Side-chain substitutions in a minibinder against glutamate dehydrogenase

The target is a bacterial NAD-specific glutamate dehydrogenase. The site is a mostly helical surface, with hydrophobic side chains bordered by charged residues and loops.

Target sequence: MNVEELNPFKNVQKIIKKTCEDLNLSESVYELIKEPARVLEVNIPVKMDDGSIKVFKGYRSQHNNSIGATKGGVRFHQNVNLDEVKALSIWMTFKCAIANLPFGGGKGGIIVDPKTLSKGELERLSRGYVDKLYEIIGEDIDIPAPDVNTNGEIIAWMADEYNKAFKTK

Starting minibinder, 86 residues: SNLLKPGYDEAKFEAFMDKFEAKGEELVKEYPDETPDSVAEKNKKVLKSMDYKAFFNLDEVAKVFGSVDKFFNLFSQIVVAIKMIR

Predicted structure:
Amino acid sequence: MNVEELNPFKNVQKIIKKTCEDLNLSESVYELIKEPARVLEVNIPVKMDDGSIKVFKGYRSQHNNSIGATKGGVRFHQNVNLDEVKALSIWMTFKCAIANLPFGGGKGGIIVDPKTLSKGELERLSRGYVDKLYEIIGEDIDIPAPDVNTNGEIIAWMADEYNKAFKTK
Amino acid sequence: SNLLKPGYDEAKFEAFMDKFEAKGEELVKEYPDETPDSVAEKNKKVLKSMDYKAFFNLDEVAKVFGSVDKFFNLFSQIVVAIKMIR
Repeated sequence: MNVEELNPFKNVQKIIKKTCEDLNLSESVYELIKEPARVLEVNIPVKMDDGSIKVFKGYRSQHNNSIGATKGGVRFHQNVNLDEVKALSIWMTFKCAIANLPFGGGKGGIIVDPKTLSKGELERLSRGYVDKLYEIIGEDIDIPAPDVNTNGEIIAWMADEYNKAFKTK
Repeated sequence: SNLLKPGYDEAKFEAFMDKFEAKGEELVKEYPDETPDSVAEKNKKVLKSMDYKAFFNLDEVAKVFGSVDKFFNLFSQIVVAIKMIR
């Protein structure tokens, strides 16, 4: 199948453009919201239990920070891809706006099957994600939350690592 | 804008949204050969069958989007667009 025809980000952009047109919003409004404000792609080296190093790819999309910090979950899944993460960050913007919350949408992910990792490997991966992103996350910038295959323990490891990185800097 | 009713139950609304997203994903998987628009119409019917009146201020929704139907179209289309990956 054609990858562009199944591109969730381009499909969401088309819907937003049509919605802007139907509401008679200016082209400037669409231009401001059609792309995330910032997207990061990171490579996360993790020391595996057997002593080897494996590098995992991760993403974070911060769609719109004009009203406040961005907020949204972090997904651990084999099928994570950048266009999906970008599309989901836009969806988070809509959900926050509907609930009248003072956040823009954010979303992150790591390409991984977490079932193949030990608990220690999963912890090191979670902390490594934050080590690559700590300068652009935080309560006033971008707030990670649980999502697919992540939970309160993983978020607690991320929060702990964020605090350590902040203190050593 | 105040698209949700004052005093809505935040935990129940989060569960409502999670359920809607999961239903949309099920539809995309169940109808892999249909167009996104066709699957979105099915997803709109799912949304209408759910307890959306418990959460949404329909007068404000109609005011902001021009009609409740246009708002439901937007929601149903976005979820399908994100989940339409094979």

The hydrophobic part of the target includes Val12, Ile15, Leu88, Trp91, Phe94 and Ile98, with Arg75, Glu84 and Lys95 supplying charge. The binder meets it mainly through helix 4, joined by helix 1 and the loops at both ends. All structures and outcomes here are computed rather than measured.

Trial 1. Q: What does I85K, in the binder's C-terminal loop, do to the starting design? A: It is predicted to be beneficial, and the variant becomes the running best. Ile85 rests against the target's Pro8, whereas Lys85 only grazes Leu6. These contacts do not explain the gain, although lysine may suit a partly exposed loop better than isoleucine does.

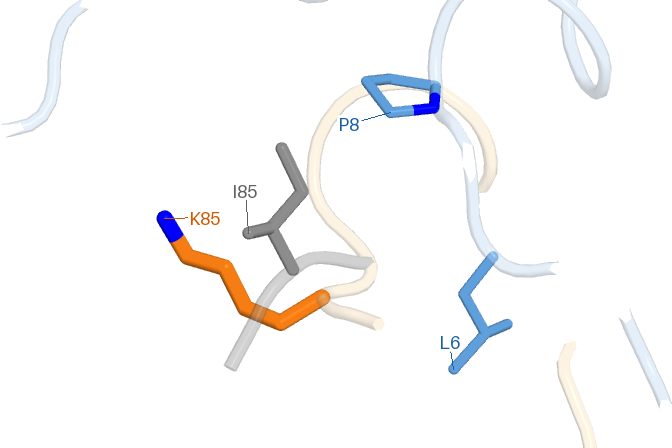
I85K beside Leu6 and Pro8, with the old side chain in gray, the new one in orange and target residues in blue. Dashes in these pictures mark polar contacts in a single prediction; the text follows the consensus of the predictions, so the two can differ.

Trial 2. Q: How does M17Q+K85R, in helix 1 and the C-terminal loop, compare? A: It is far inferior by the score, so the running best stands. Met17 lies against the target's Trp91 and Lys95, but the variant cannot be placed reliably. A polar glutamine may be a poor replacement for methionine beside tryptophan, though the arginine could also be responsible.

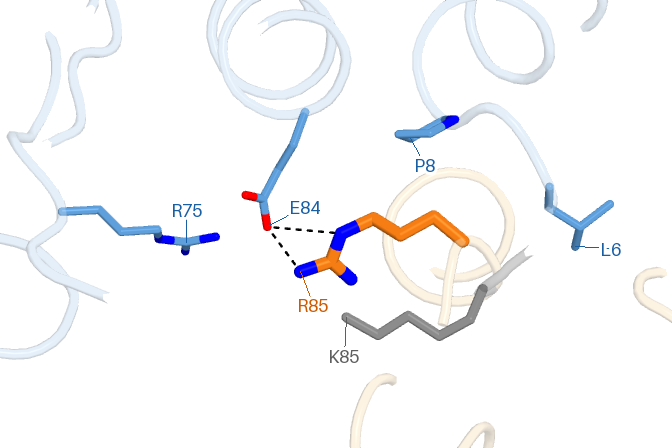
K85R with the target's Leu6, Pro8, Arg75 and Glu84.

Trial 3. Q: What follows from A81G+M84K, in helix 4 and the loop after it? A: The pair is expected to reduce affinity greatly and is dropped. Ala81 sits against the target's Asn11, while Gly81 makes a backbone hydrogen bond to it. Residue 84 only brushes the target's Leu6 either way. Glycine's flexibility may weaken the helix, but neither substitution is tested alone.

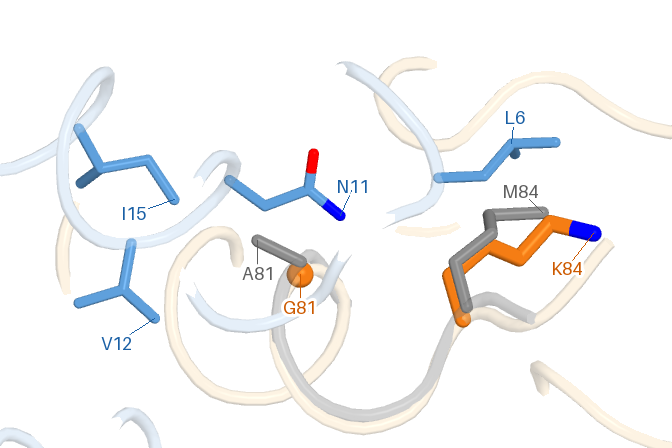
A81G+M84K with the target's Leu6, Asn11, Val12 and Ile15.

Trial 4. Q: What about L3Y+E21K, in the N-terminal loop and helix 1? A: It is predicted to be very damaging and is not kept. Leu3 touches the target's Ile98, while Glu21 hydrogen-bonds to Trp91 and forms a salt bridge with Lys95. The variant has no dependable modelled position. Lys21 would plausibly turn that attraction into repulsion, and the bulkier Tyr3 may add its own cost.

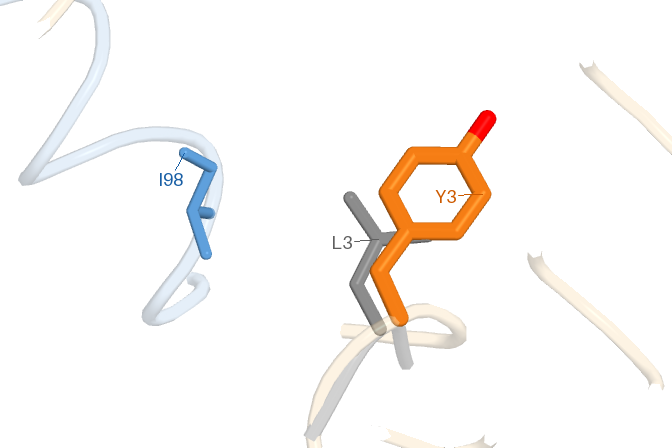
L3Y near the target's Ile98, with the variant laid onto the earlier design's pose.

Trial 5. Q: Does I78L+I82T, both in helix 4, help or hurt? A: It is expected to help greatly, and both substitutions carry forward. Ile78 contacts the target's Ile15 and Trp91; Leu78 keeps these and also reaches Val12 and Phe94. The smaller Thr82 stays against the target's Ala87 and Leu88 but gives up Val12 and Trp91. Elsewhere, binder Ala81 meets Val12, and binder Arg86 forms a hydrogen bond with Leu6, backbone to backbone. Together, a reshaped side chain and a smaller neighbour may let the helix settle more snugly.

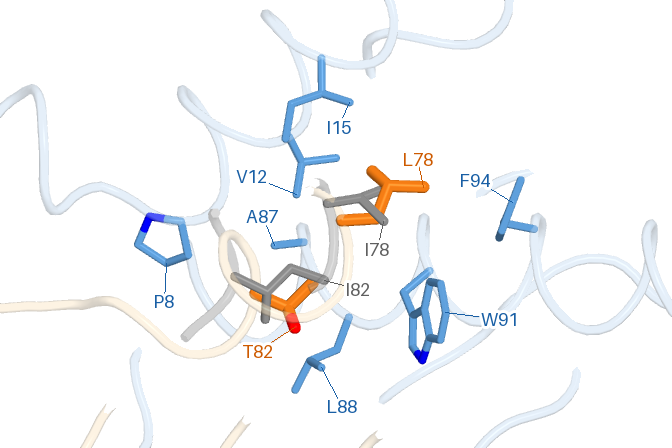
I78L+I82T among the target's Val12, Ile15, Ala87, Leu88, Trp91 and Phe94.

Trial 6. Q: What happens with D33N+P36L, in helix 2 and the loop before it? A: The pair is expected to enhance affinity and joins the running best. Asp33 skims the target's Met1, and Asn33 has no lasting contact. Pro36 makes only glancing contacts, whereas Leu36 lies against the target's Asn11 and Ile15. The added packing is a plausible cause, though removing a negative charge could also matter.

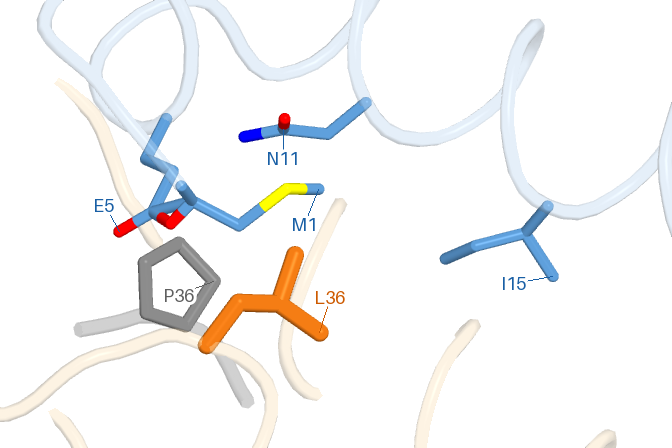
P36L with the target's Met1, Glu5, Asn11 and Ile15.

Trial 7. Q: How does L36Y+L74N+L78W, across helices 2 and 4, fare? A: It is predicted to be strongly deleterious, and the leucines stay. Tyr36 loses the target's Asn11 and scarcely reaches Ile15. Asn74 trades packing against the target's Thr19 and Phe94 for a hydrogen bond to Thr19. Trp78 keeps leucine's partners and adds Ile90, while binder Phe71 leaves Ile98. The large ring may displace its neighbours, or the lost hydrophobic contacts may outweigh the new ones.

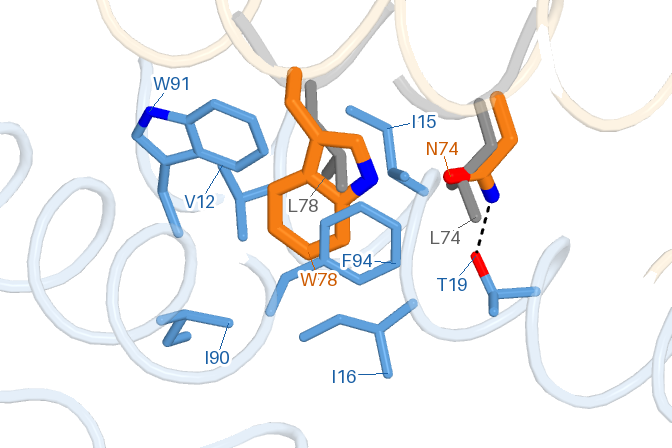
L74N+L78W with the target's Val12, Ile15, Thr19, Ile90, Trp91 and Phe94.

Trial 8. Q: What is the effect of L4Y+K83V+M84V, near the two ends of the binder? A: It is expected to hurt considerably and is set aside. Leu4 contacts the target's Ile98 and Ala99, but Tyr4 keeps only Ala99. Val83 removes a positive charge near the target's Arg75. Val84 moves against the target's Glu84, and binder Lys85 loses the salt bridge it makes there in the running best. These losses may outweigh any relief from repulsion.

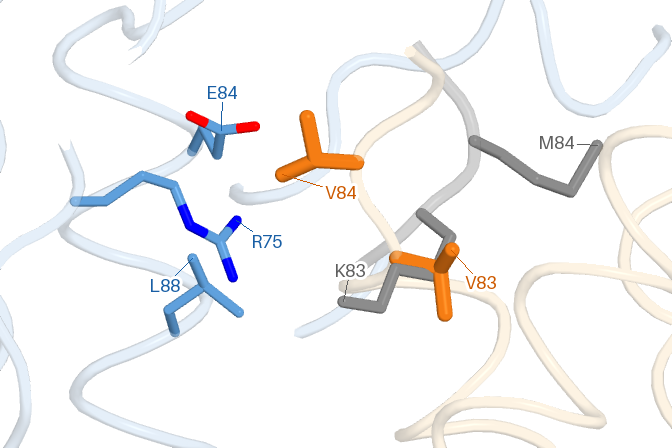
K83V+M84V near the target's Arg75, Glu84 and Leu88, with the old binder laid onto the new pose.

Trial 9. Q: Where does E21W+Q77L+K83Q, in helices 1 and 4, rank? A: It is inferior by the score, leaving the running best unchanged. Trp21 lies against the target's Leu88 and Trp91, without glutamate's hydrogen bond or salt bridge. Leu77 meets the target's Ile15 as glutamine does, and Gln83 removes the like charge near Arg75. Binder Glu14 now pairs with Lys95, which may partly make up for Glu21.

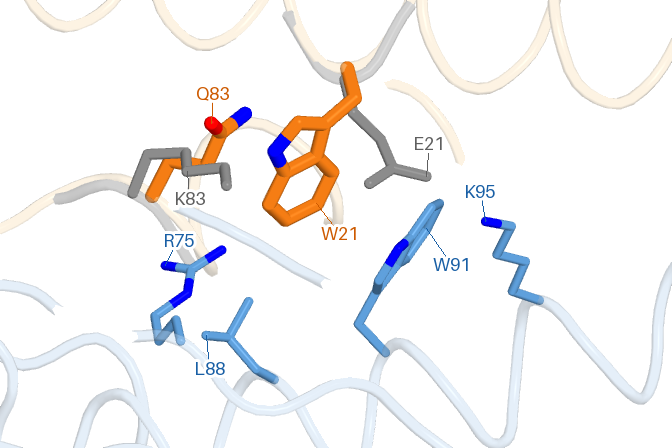
E21W+K83Q with the target's Arg75, Leu88, Trp91 and Lys95.

Trial 10. Q: And L4Y+M17I+L36A, in the N-terminal loop and helices 1 and 2? A: This set is predicted to be highly damaging and is discarded. The original residues all lie against the target: Leu4 at Ile98 and Ala99, Met17 at Trp91 and Lys95, and Leu36 at Asn11 and Ile15. No trustworthy arrangement emerges for the variant, so its contacts cannot show which change matters.

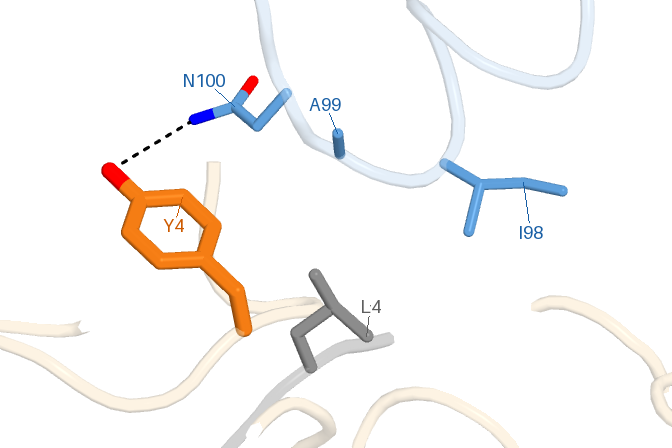
L4Y with the target's Ile98, Ala99 and Asn100.

Trial 11. Q: What comes of S1L+L74H, at the N-terminus and in helix 4? A: The pair is expected to reduce affinity sharply and is not retained. Leu1 gains a backbone hydrogen bond to the target's Asn100, which serine hardly reaches. His74 hydrogen-bonds to the target's Thr19 and Asp22 but loses leucine's contact with Phe94. Polar groups must shed water to make such bonds, so these may not repay the lost hydrophobic packing.

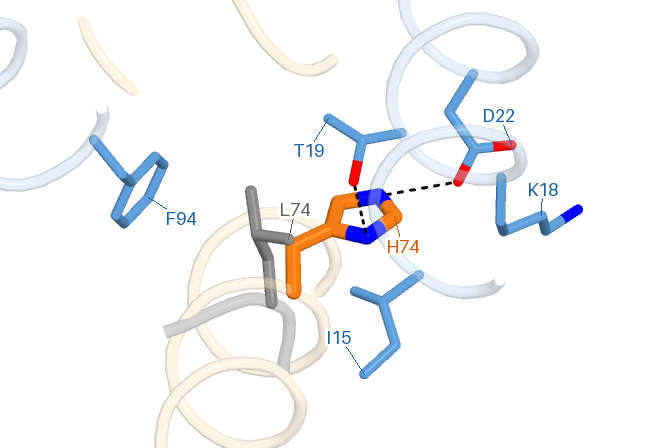
L74H with the target's Ile15, Lys18, Thr19, Asp22 and Phe94.

Trial 12. Q: How does F13W+F75M+Q77L, in helices 1 and 4, compare? A: It is predicted to be advantageous and becomes the running best. Trp13 settles against the target's Ile98, which Phe13 only grazes. Met75 keeps the target's Phe94 but gives up Trp91 and Ile98. Leu77 replaces glutamine against the target's Ile15, while binder Leu36 loses that contact. The larger ring and a more hydrophobic partner for Ile15 may offset the losses, but the credit cannot be divided.

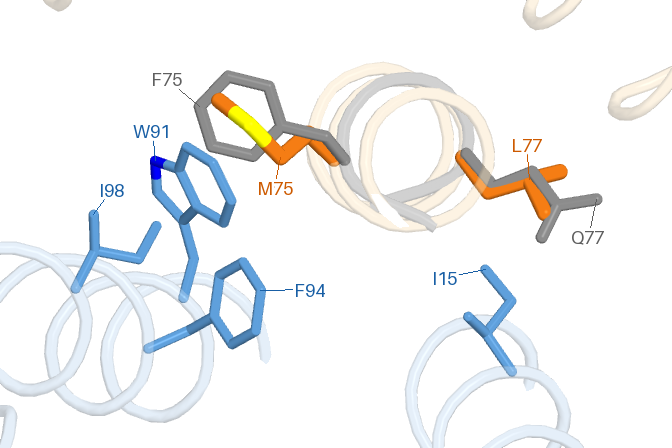
F75M+Q77L with the target's Ile15, Trp91, Phe94 and Ile98.

Trial 13. Q: Does L36R+L77P, in helices 2 and 4, help or hurt? A: It is expected to hurt, so both leucines remain. Arg36 adds a hydrogen bond to the target's Asn11, and Pro77 still touches Ile15. However, the binder's tail loses packing against Pro8 and Leu6. Proline cannot donate a backbone hydrogen bond and may distort helix 4, shifting the residues beyond it.

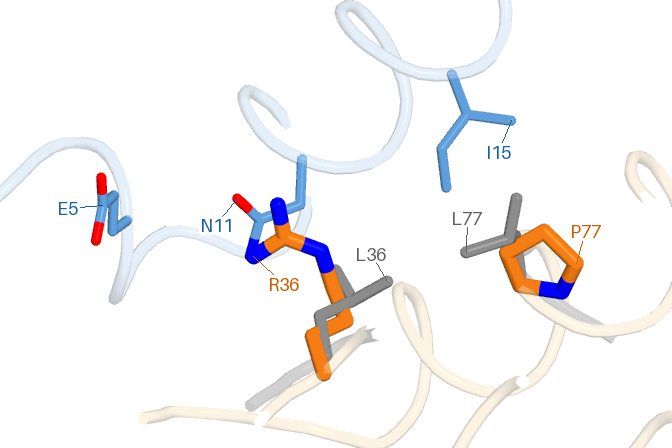
L36R+L77P with the target's Glu5, Asn11 and Ile15.

Trial 14. Q: What does P32I+T82R, in a loop and helix 4, bring? A: The variant is far inferior by the score and is dropped. Pro32 hardly meets the target's Met1, whereas Thr82 fits against Ala87 and Leu88. The new complex is too uncertain to read. A long, charged arginine may not fit the space that threonine fills, though the loop change is not ruled out.

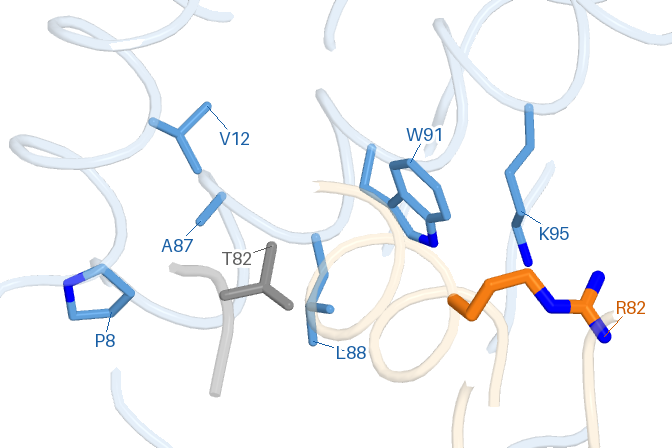
T82R near the target's Val12, Ala87, Leu88 and Trp91, with the variant laid onto the earlier design's pose.

Trial 15. Q: What follows from F56Y+F71Y, in a loop and helix 4? A: It is predicted to be neutral, and the running best stays. Residue 56 only brushes the target's Ile98 in either form. Tyr71 loses phenylalanine's close packing with the target's Phe94 and Ile98, while binder Met75 picks up Trp91 and Ile98. These shifts may roughly cancel.

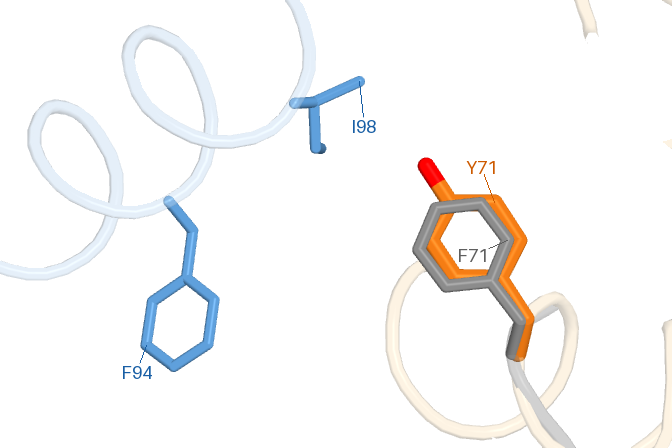
F71Y with the target's Phe94 and Ile98.

Trial 16. Q: How does L4Y+E25K+P32I, in helix 1 and its flanking loops, fare? A: It is predicted to be severely deleterious and is not carried forward. Glu25 and Pro32 only skim the target's Arg75 and Met1, respectively, while Leu4 lies against Ile98 and Ala99. The variant's placement is unreliable. Lys25 might repel Arg75, and L4Y again accompanies a large loss, though always with other substitutions.

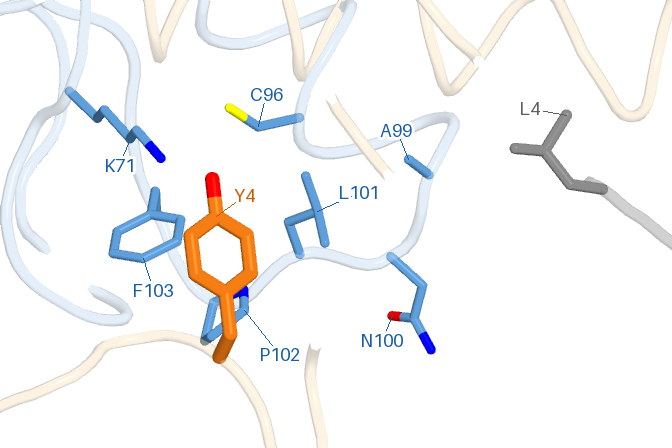
L4Y near the target's Cys96, Ala99, Asn100 and Leu101, with the variant laid onto the earlier design's pose.

Trial 17. Q: What does E21Y, in helix 1, do on its own? A: It is expected to reduce affinity greatly, so glutamate stays. Tyr21 rests against the target's Leu88 and Trp91 but lacks the hydrogen bond to Trp91 and the salt bridge with Lys95. Binder Lys83 gains a salt bridge with the target's Glu84, while binder Leu78 and Lys85 lose contacts. As trial 9 also suggests, aromatic packing seems unable to replace glutamate's polar interactions.

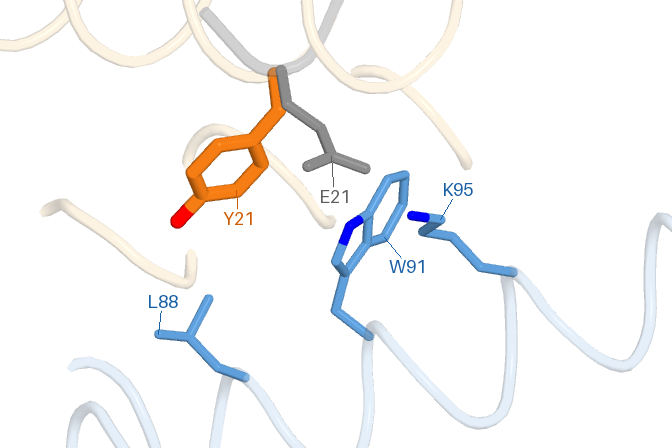
E21Y with the target's Leu88, Trp91 and Lys95.

The overall best is the design from trial 12, carrying F13W+D33N+P36L+F75M+Q77L+I78L+I82T+I85K. It is far superior to the start by the score, and its interface is predicted with confidence.

Final sequence: SNLLKPGYDEAKWEAFMDKFEAKGEELVKEYPNETLDSVAEKNKKVLKSMDYKAFFNLDEVAKVFGSVDKFFNLMSLLVVATKMKR

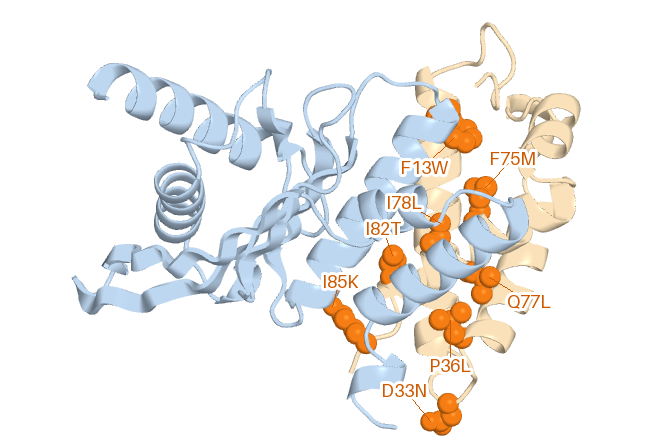
The final complex, with the target in pale blue, the binder in pale orange and side chains that differ from the start as orange spheres.

What does this target want from a binder? The predictions favor a largely hydrophobic face on helix 4, where Phe71, Leu74, Met75, Leu77, Leu78 and Val79 together cover the target's Val12, Ile15, Thr19, Trp91, Phe94 and Ile98. Small side chains, Ala81 and Thr82, follow. Around this core, binder Leu3, Leu4 and Trp13 meet Ile98, Met17 lies against Trp91 and Lys95, and Leu36 reaches Asn11.

They also favor charge in particular places. Binder Glu21 engages both Trp91 and Lys95, and in the final model binder Lys85 pairs with Glu84 and hydrogen-bonds to the backbone of Asn79. Single substitutions support both choices.

The predictions argue most directly against trading Glu21 for an aromatic residue. With less certainty, because the changes come in groups, they disfavor tyrosine at binder position 4, replacing Met17, polar residues at 74, bulky ones at 78 or 82, and glycine or proline in helix 4. On this surface, an extra hydrogen bond is not expected to rescue a design that gives up well-fitted hydrophobic packing.